The starting design was a helical minibinder of 94 residues, modelled against an HNH endonuclease family protein from Burkholderiales, possibly a single domain of it.

Target: MQTRERIAIAQQFKCQRCGCAWMSWRDQVDHDVPLEQGGSNDDENLRLLCDDCHKAKTAGEARARAGCM

Starting binder: PLPRLSPSERRRLGRYVRALIRRLFGREAPLSDDEIARRVMRLYAEDRDAAAFIMGLADSYARNGEPVLKEFLAFPGNEALAREVIRELRKLAQ

Structure prediction before any mutation:
Amino acid sequence: MQTRERIAIAQQFKCQRCGCAWMSWRDQVDHDVPLEQGGSNDDENLRLLCDDCHKAKTAGEARARAGCM
Amino acid sequence: PLPRLSPSERRRLGRYVRALIRRLFGREAPLSDDEIARRVMRLYAEDRDAAAFIMGLADSYARNGEPVLKEFLAFPGNEALAREVIRELRKLAQ
């Protein structure tokens, strides 16, 4: 409750990539640097993303892992 | 672009904003839940930041109660947006 709501209030319930309204029941709090890549749970690594922007970021991360190495 | 809400999501938004108005101003909004939701959606076209905050705050308050409202009112850096949000909610309460 506290982290998700704190981030949402701090980021004004807006997607941090596109600026559209962030709907808590369908949109995500995203780790800017994924945890599996060394990212933290600290607030500066957490961003509200709408579902579309989250999918785009996730797809890009999957391509980078698949093409890197 | 405007957020896409189903009819049931829109009615829920109206109920949640009504509850937020009741908490903030101590009065029942004179509009139906559906009319409240339509007003908030119309505001989105005019002031996306205020409308998005209203939608998110109402949903979060409905789920989490007073702690979320206290966080909203006390959060440094949101003072101007909070004033605008309260101003728009007051219009719905009239």

The binder's third helix lay along a target loop running from Gln12 to Arg26. Its N-terminal region met the target's Met23, Trp25 and Arg26, while its fourth helix and the following loop covered the target helix bearing Glu5, Ile9 and Ala10. All structures and outcomes here were computed rather than measured, with each change judged from a predicted interface. Each mutant was built on, and compared with, the best design so far, called the template.

The first mutant had serine in place of Gly56 and was predicted to bind far more weakly than the template. This glycine in the third helix had only grazed the target's Phe13, yet with serine there was no reliable bound pose. The helix probably sat too close to the target to admit a side chain.

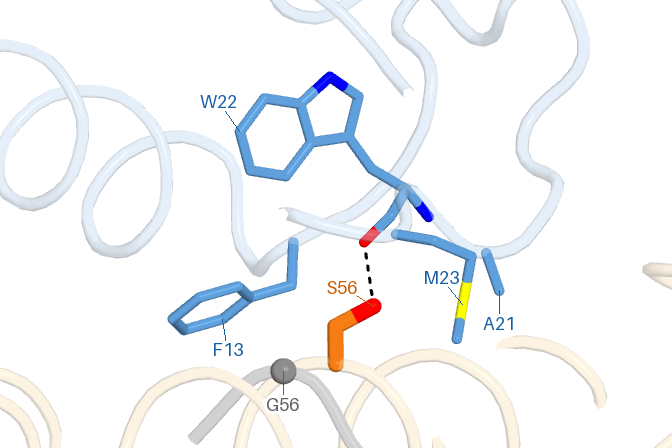
Serine in place of Gly56 near the target's Phe13, Ala21, Trp22 and Met23, with the old side chain gray, the new one orange and target residues blue. Throughout, dashed lines are the polar contacts of just the one model drawn; some don't hold up in repeat predictions, and the text doesn't count them.

In the model, isoleucine in place of Tyr44 left the binder worse at binding. From the second helix, the tyrosine had rested on the target's Ala21 and hydrogen-bonded to its backbone. Isoleucine, shorter and without a hydroxyl, kept no consistent contact.

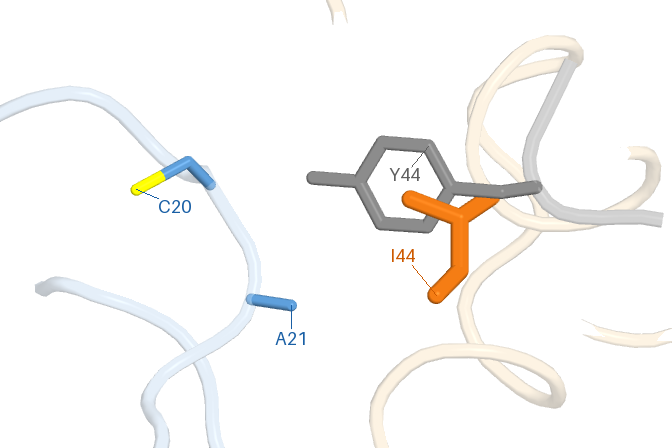
Isoleucine in place of Tyr44, with the target's Cys20 and Ala21.

With glutamine in place of Arg48 and proline in place of Phe53, the predicted interaction was essentially unaffected. Glutamine kept arginine's hydrogen bond to the target's Gly19 backbone and added one to Cys18. Proline still touched the target's Gln12 but traded Phe13 for Lys14, while the binder's Leu57 settled against Phe13. Gains and losses may have cancelled, and the template stayed.

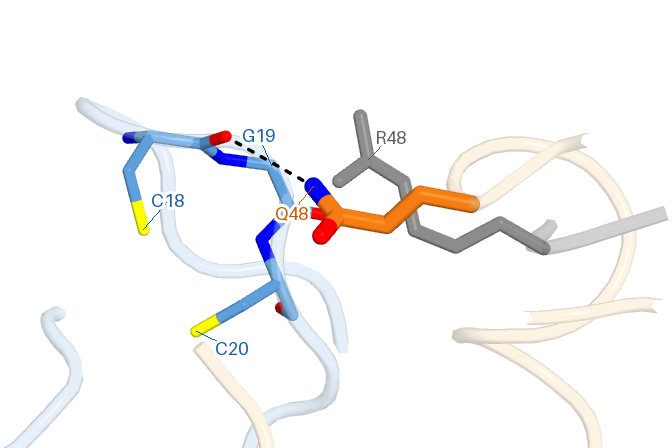
Glutamine in place of Arg48, with the target's Cys18, Gly19 and Cys20.

A mutant with threonine in place of Asp59 was predicted to bind about as strongly as the template. The aspartate had hydrogen-bonded to the target's Ser24 and leaned on Trp25. Threonine hardly reached either, suggesting those contacts were dispensable.

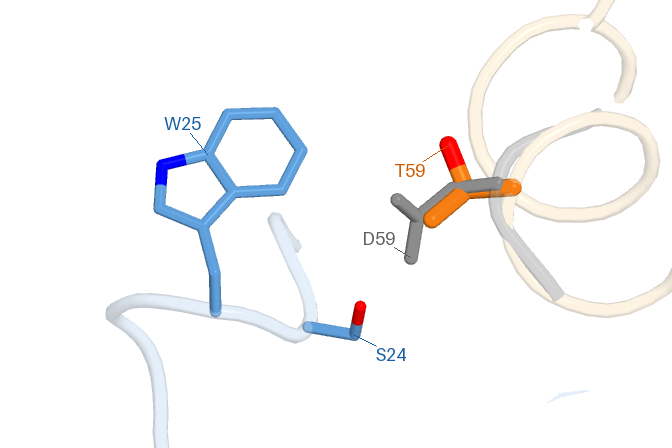
Threonine in place of Asp59, with the target's Ser24 and Trp25.

Valine in place of Ala52, together with aspartate in place of Glu71, appeared in the model to weaken binding. Valine extended alanine's contact with the target's Ala21 to Phe13 and Lys14, but the binder's Tyr44 lost its hold on Ala21. The shorter aspartate almost let go of the target's Ile9. Crowding at 52, lost reach at 71, or both could have been responsible.

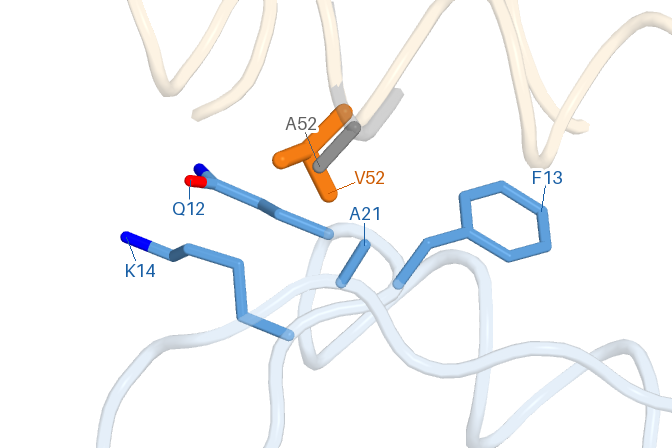
Valine in place of Ala52, with the target's Gln12, Phe13, Lys14 and Ala21.

With methionine in place of both Tyr44 and Asn64, the predicted interaction suffered. Met44 only brushed the target's Ala21, and Met64 lay against the target's Gln2 and Glu5 without asparagine's hydrogen bond to Glu5. The binder's Arg48 also lost its bond to the target's Gly19. Greasy side chains had replaced hydrogen-bond donors at both sites, a plausible cost.

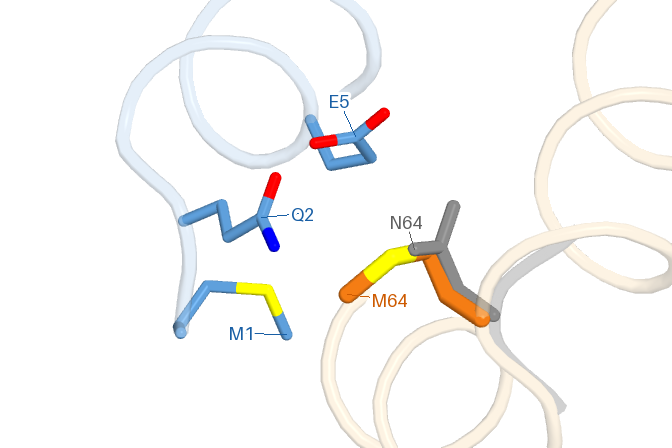
Methionine in place of Asn64, with the target's Met1, Gln2 and Glu5.

The mutant with arginine in place of Glu46 and methionine in place of Asn78 was predicted to bind more strongly, and became the template. Position 46 made no lasting target contact before or after. Asn78 had hydrogen-bonded to the target's Gln12 and Ile9 backbone, whereas methionine lay on Ile9 and Ala10, a nonpolar patch suited to it. The binder's Arg12 also came to rest on the target's Trp25. The new packing may have helped, but so may the charge reversal, since neither change was tested alone.

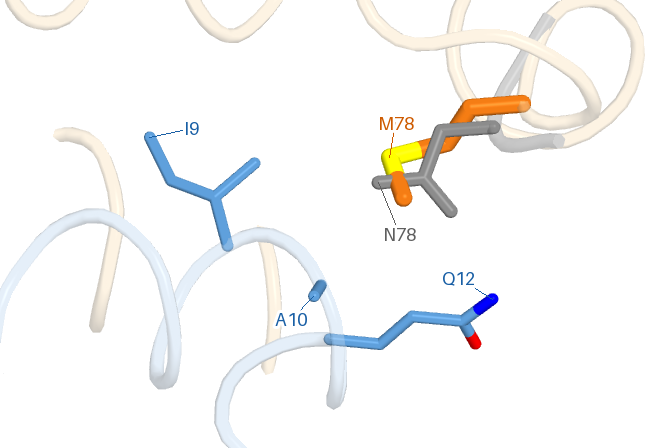
Methionine in place of Asn78, with the target's Ile9, Ala10 and Gln12.

On this template, methionine in place of Tyr44, now alone, left the modelled binder far worse at binding. The hydrogen bond and packing at the target's Ala21 vanished, and the binder's Asp49 and Phe53 lost packing on the target's Lys14 and Gln12, respectively. As with isoleucine, hydrophobicity apparently could not stand in for a ring tipped with a hydroxyl.

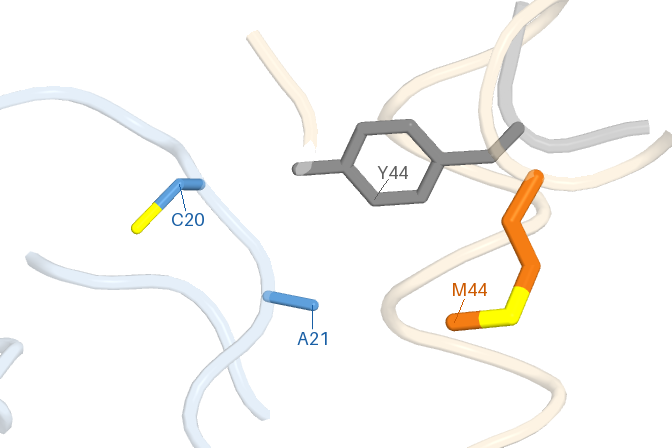
Methionine in place of Tyr44, with the target's Cys20 and Ala21.

With tyrosine in place of Met55 and valine in place of Asp59, the predicted interaction suffered badly. Tyrosine still touched the target's Met23, and valine kept Trp25 but could not hydrogen-bond to Ser24. Farther off, the binder's Arg12, Arg48 and Arg63 lost contacts with the target's Trp25, Gly19 and Glu5, respectively. Threonine's earlier tolerance at 59 cast some suspicion on the bulky tyrosine, without isolating it.

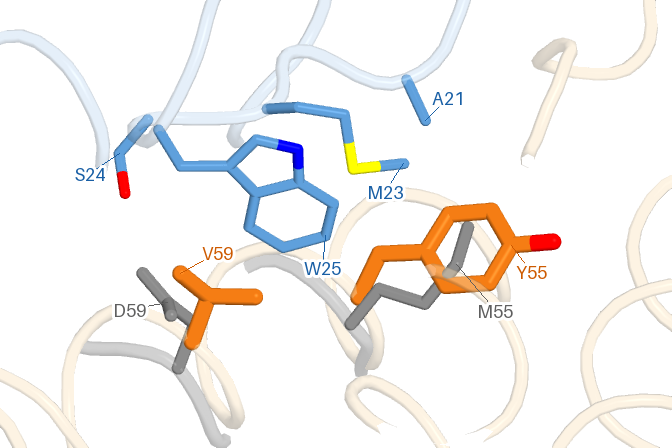
Tyrosine in place of Met55 and valine in place of Asp59, with the target's Ala21, Met23, Ser24 and Trp25.

A mutant carrying threonine in place of Ser60 and alanine in place of Glu71 was predicted to bind more weakly. In this template Ser60 had hydrogen-bonded to the target's Glu5, whereas threonine merely pressed against Glu5 and Phe13. Alanine kept the target's Met1 but lost Ile9, and the binder's Arg63 lost its salt bridge to the target's Glu5. Shortening residue 71 had again accompanied a decline, though again alongside another change.

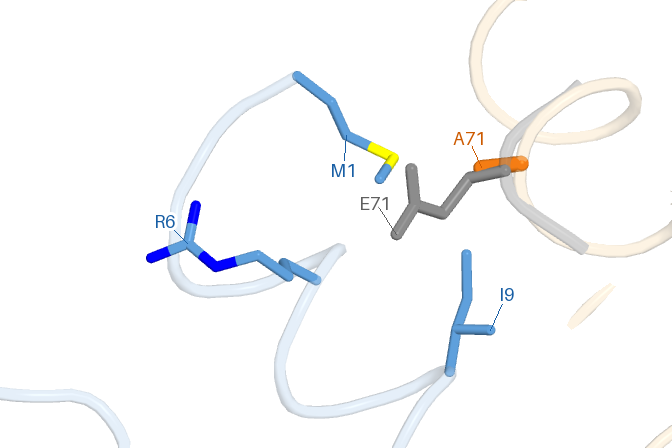
Alanine in place of Glu71, with the target's Met1, Arg6 and Ile9.

In the model, serine in place of Asp59 left binding no better or worse. Serine touched the target's Met23 and hydrogen-bonded to Trp25 instead of Ser24, while the binder's Glu9 lost its own bond to that tryptophan. It looked like an even exchange of partners.

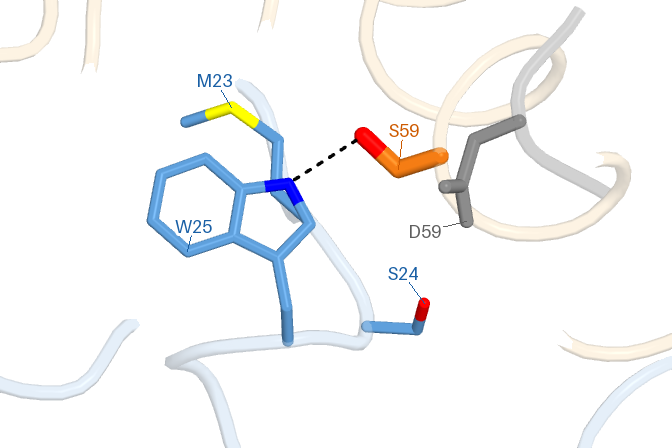
Serine in place of Asp59, with the target's Met23, Ser24 and Trp25.

With tyrosine in place of Pro1 and methionine in place of Leu57, the predicted interaction suffered greatly. Old and new residues alike only skimmed the target, at Cys20 and Phe13 respectively, so their own contacts did not explain the drop. Elsewhere, the binder's Arg63 and Asn64 lost contacts with the target's Glu5.

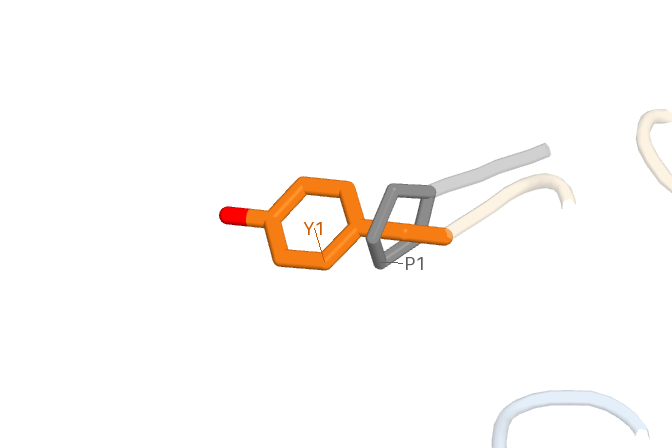
Tyrosine in place of Pro1, with no target residue close enough to be drawn.

The mutant with alanine in place of Phe72 was predicted to bind more strongly, and took over as the template. Phenylalanine had scarcely touched the target's Ile9, yet the much smaller alanine packed against it, as did the binder's Val68. Removing the ring probably let the fourth helix sit closer. The binder's Met78 meanwhile left the target's Ile9 and Ala10, so that packing was evidently not essential here.

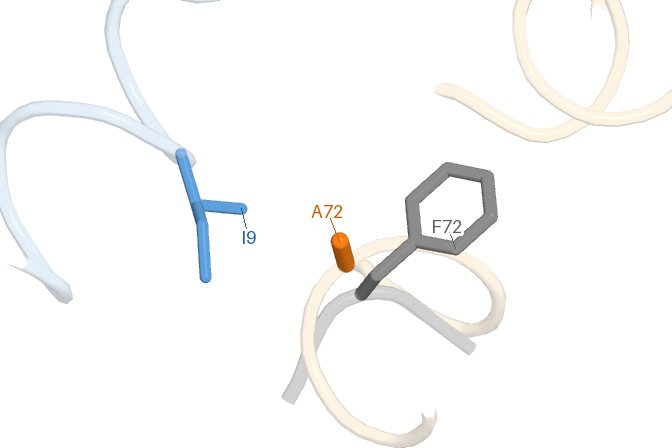
Alanine in place of Phe72, with the target's Ile9.

Tyrosine in place of Leu57 appeared in the model to make this template worse at binding. Like leucine, it only just reached the target's Phe13, and the binder's Ala72 lost its contact with the target's Ile9. The larger ring may have disturbed how the binder's helices fitted together.

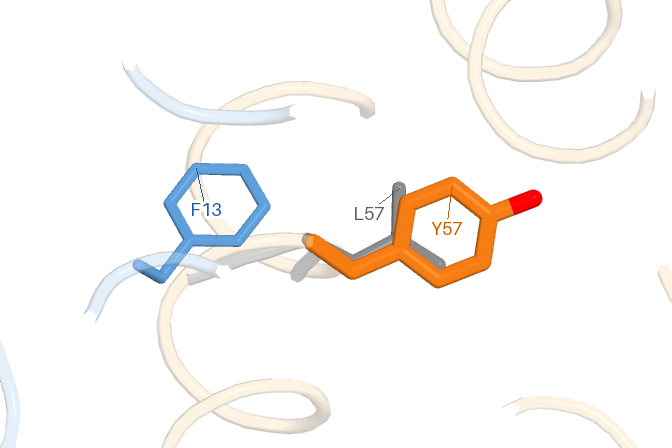
Tyrosine in place of Leu57, with the target's Phe13.

When serine in place of Asp59 was tried on the newer template, the predicted interaction was again about unchanged. Serine once more exchanged the target's Ser24 for Met23 and a hydrogen bond to Trp25. The binder's Glu9 switched its polar contact to the target's Arg26, while the binder's Arg48 let go of the target's Gly19.

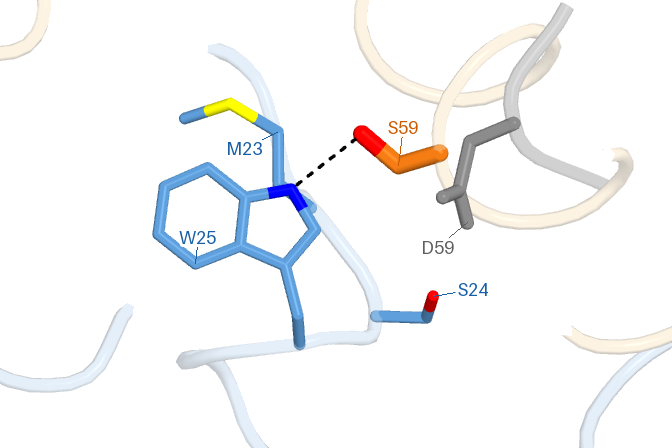
Serine in place of Asp59, shown beside the target's Met23, Ser24 and Trp25.

A mutant combining serine in place of Asp59 with aspartate in place of Phe75 was predicted to bind about as strongly as the template. Serine repeated its contacts and added a backbone hydrogen bond with the target's Ser24. Phenylalanine had covered the target's Ile9 and Ala10, whereas aspartate hardly met Ile9. The contacts did not explain why losing that cover cost so little.

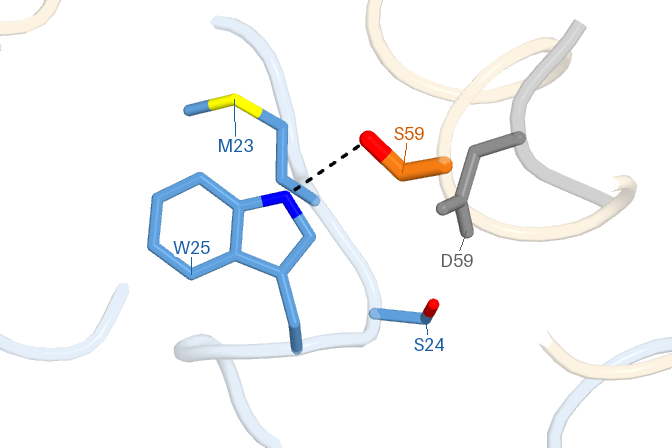
Serine in place of Asp59, with the target's Met23, Ser24 and Trp25.

In the model, tyrosine in place of Leu57 plus threonine in place of Asp59 left the binder far worse at binding. Tyrosine now packed on the target's Phe13, and threonine touched Trp25 without bonding to Ser24. The binder's Pro3 and Leu5 both came off the target's Met23. Tyrosine was the likelier cause, having hurt alone, though threonine may have compounded it.

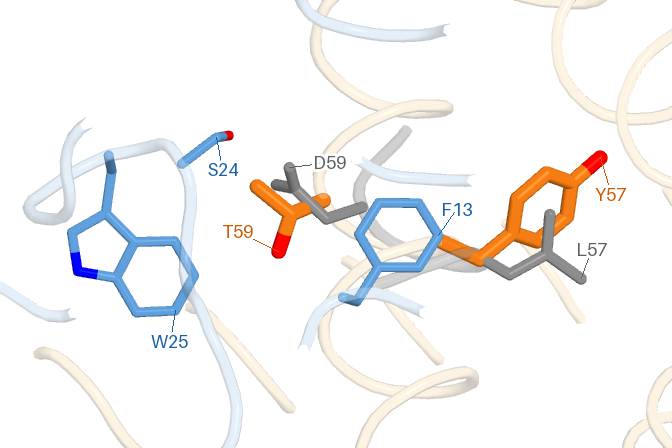
Tyrosine in place of Leu57 and threonine in place of Asp59, with the target's Phe13, Ser24 and Trp25.

With phenylalanine in place of Gly56, the predicted interaction suffered severely. The ring reached the target's Glu5, Ala8, Ile9 and Phe13, far more than glycine had, but the binder's Asp49 lost its salt bridge to the target's Lys14. As with serine, a side chain here probably kept the third helix from seating closely.

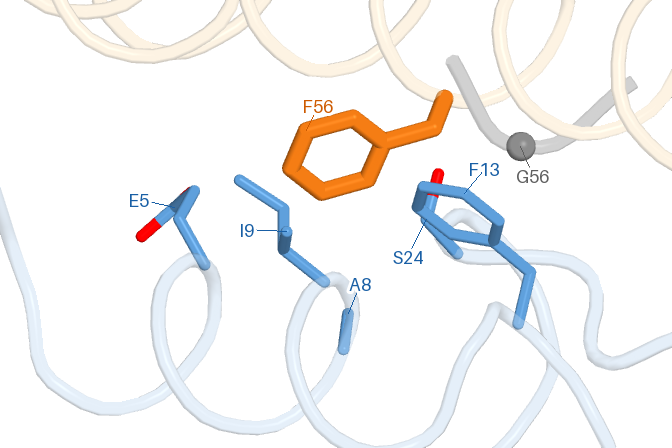
Phenylalanine in place of Gly56, with the target's Glu5, Ala8, Ile9, Phe13 and Ser24.

A mutant with serine in place of Asp59 and lysine in place of Pro67 was predicted to bind about as well as the template. Serine again engaged the target's Met23, Ser24 and Trp25. Proline had only brushed the target's Met1 and lysine found no stable partner, so there seemed little to lose at 67.

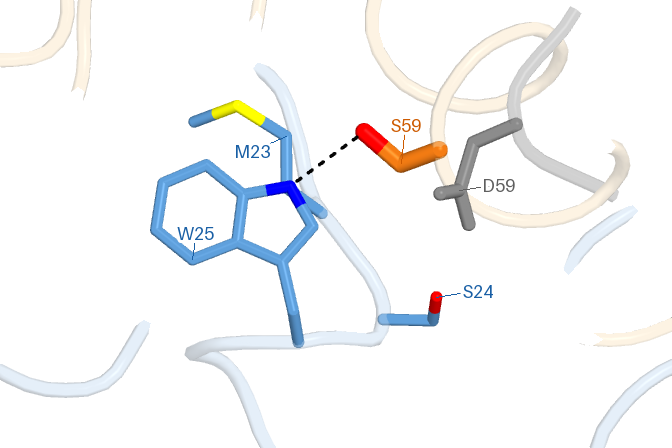
Serine in place of Asp59, next to the target's Met23, Ser24 and Trp25.

The best design overall therefore carried arginine in place of Glu46, alanine in place of Phe72 and methionine in place of Asn78. It was predicted to bind far better than the start, with a confidently modelled interface in which its Met78 rested on the target's Gln12.

Final binder: PLPRLSPSERRRLGRYVRALIRRLFGREAPLSDDEIARRVMRLYARDRDAAAFIMGLADSYARNGEPVLKEALAFPGMEALAREVIRELRKLAQ

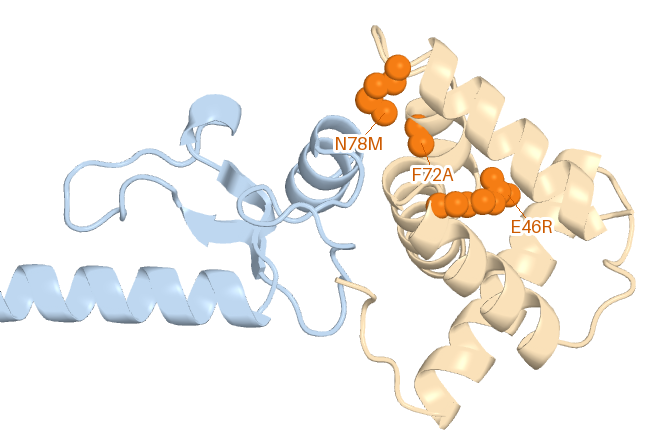
The whole final complex, with the target pale blue, the binder pale orange and the side chains that differ from the start as orange spheres.

For this target, the predictions favored a close-lying third helix, with glycine at binder position 56 beside the target's Phe13 and tyrosine at 44 bonding to the target's Ala21 backbone. Around the target's Ile9 they favored a small residue at 72 and, less certainly, the reach of glutamate at 71. Methionine at 78 and arginine at 46 were supported only as a pair. The best design also kept Asp49 paired with the target's Lys14, Asn64 bonded to the target's Glu5, and its N-terminal region against the target's Met23 and Trp25, while position 59 accepted small polar side chains. The changes to avoid were a side chain at 56, an aliphatic replacement at 44 and tyrosine at 57, with added bulk at 52, 55 and 60 suspect but never tested alone.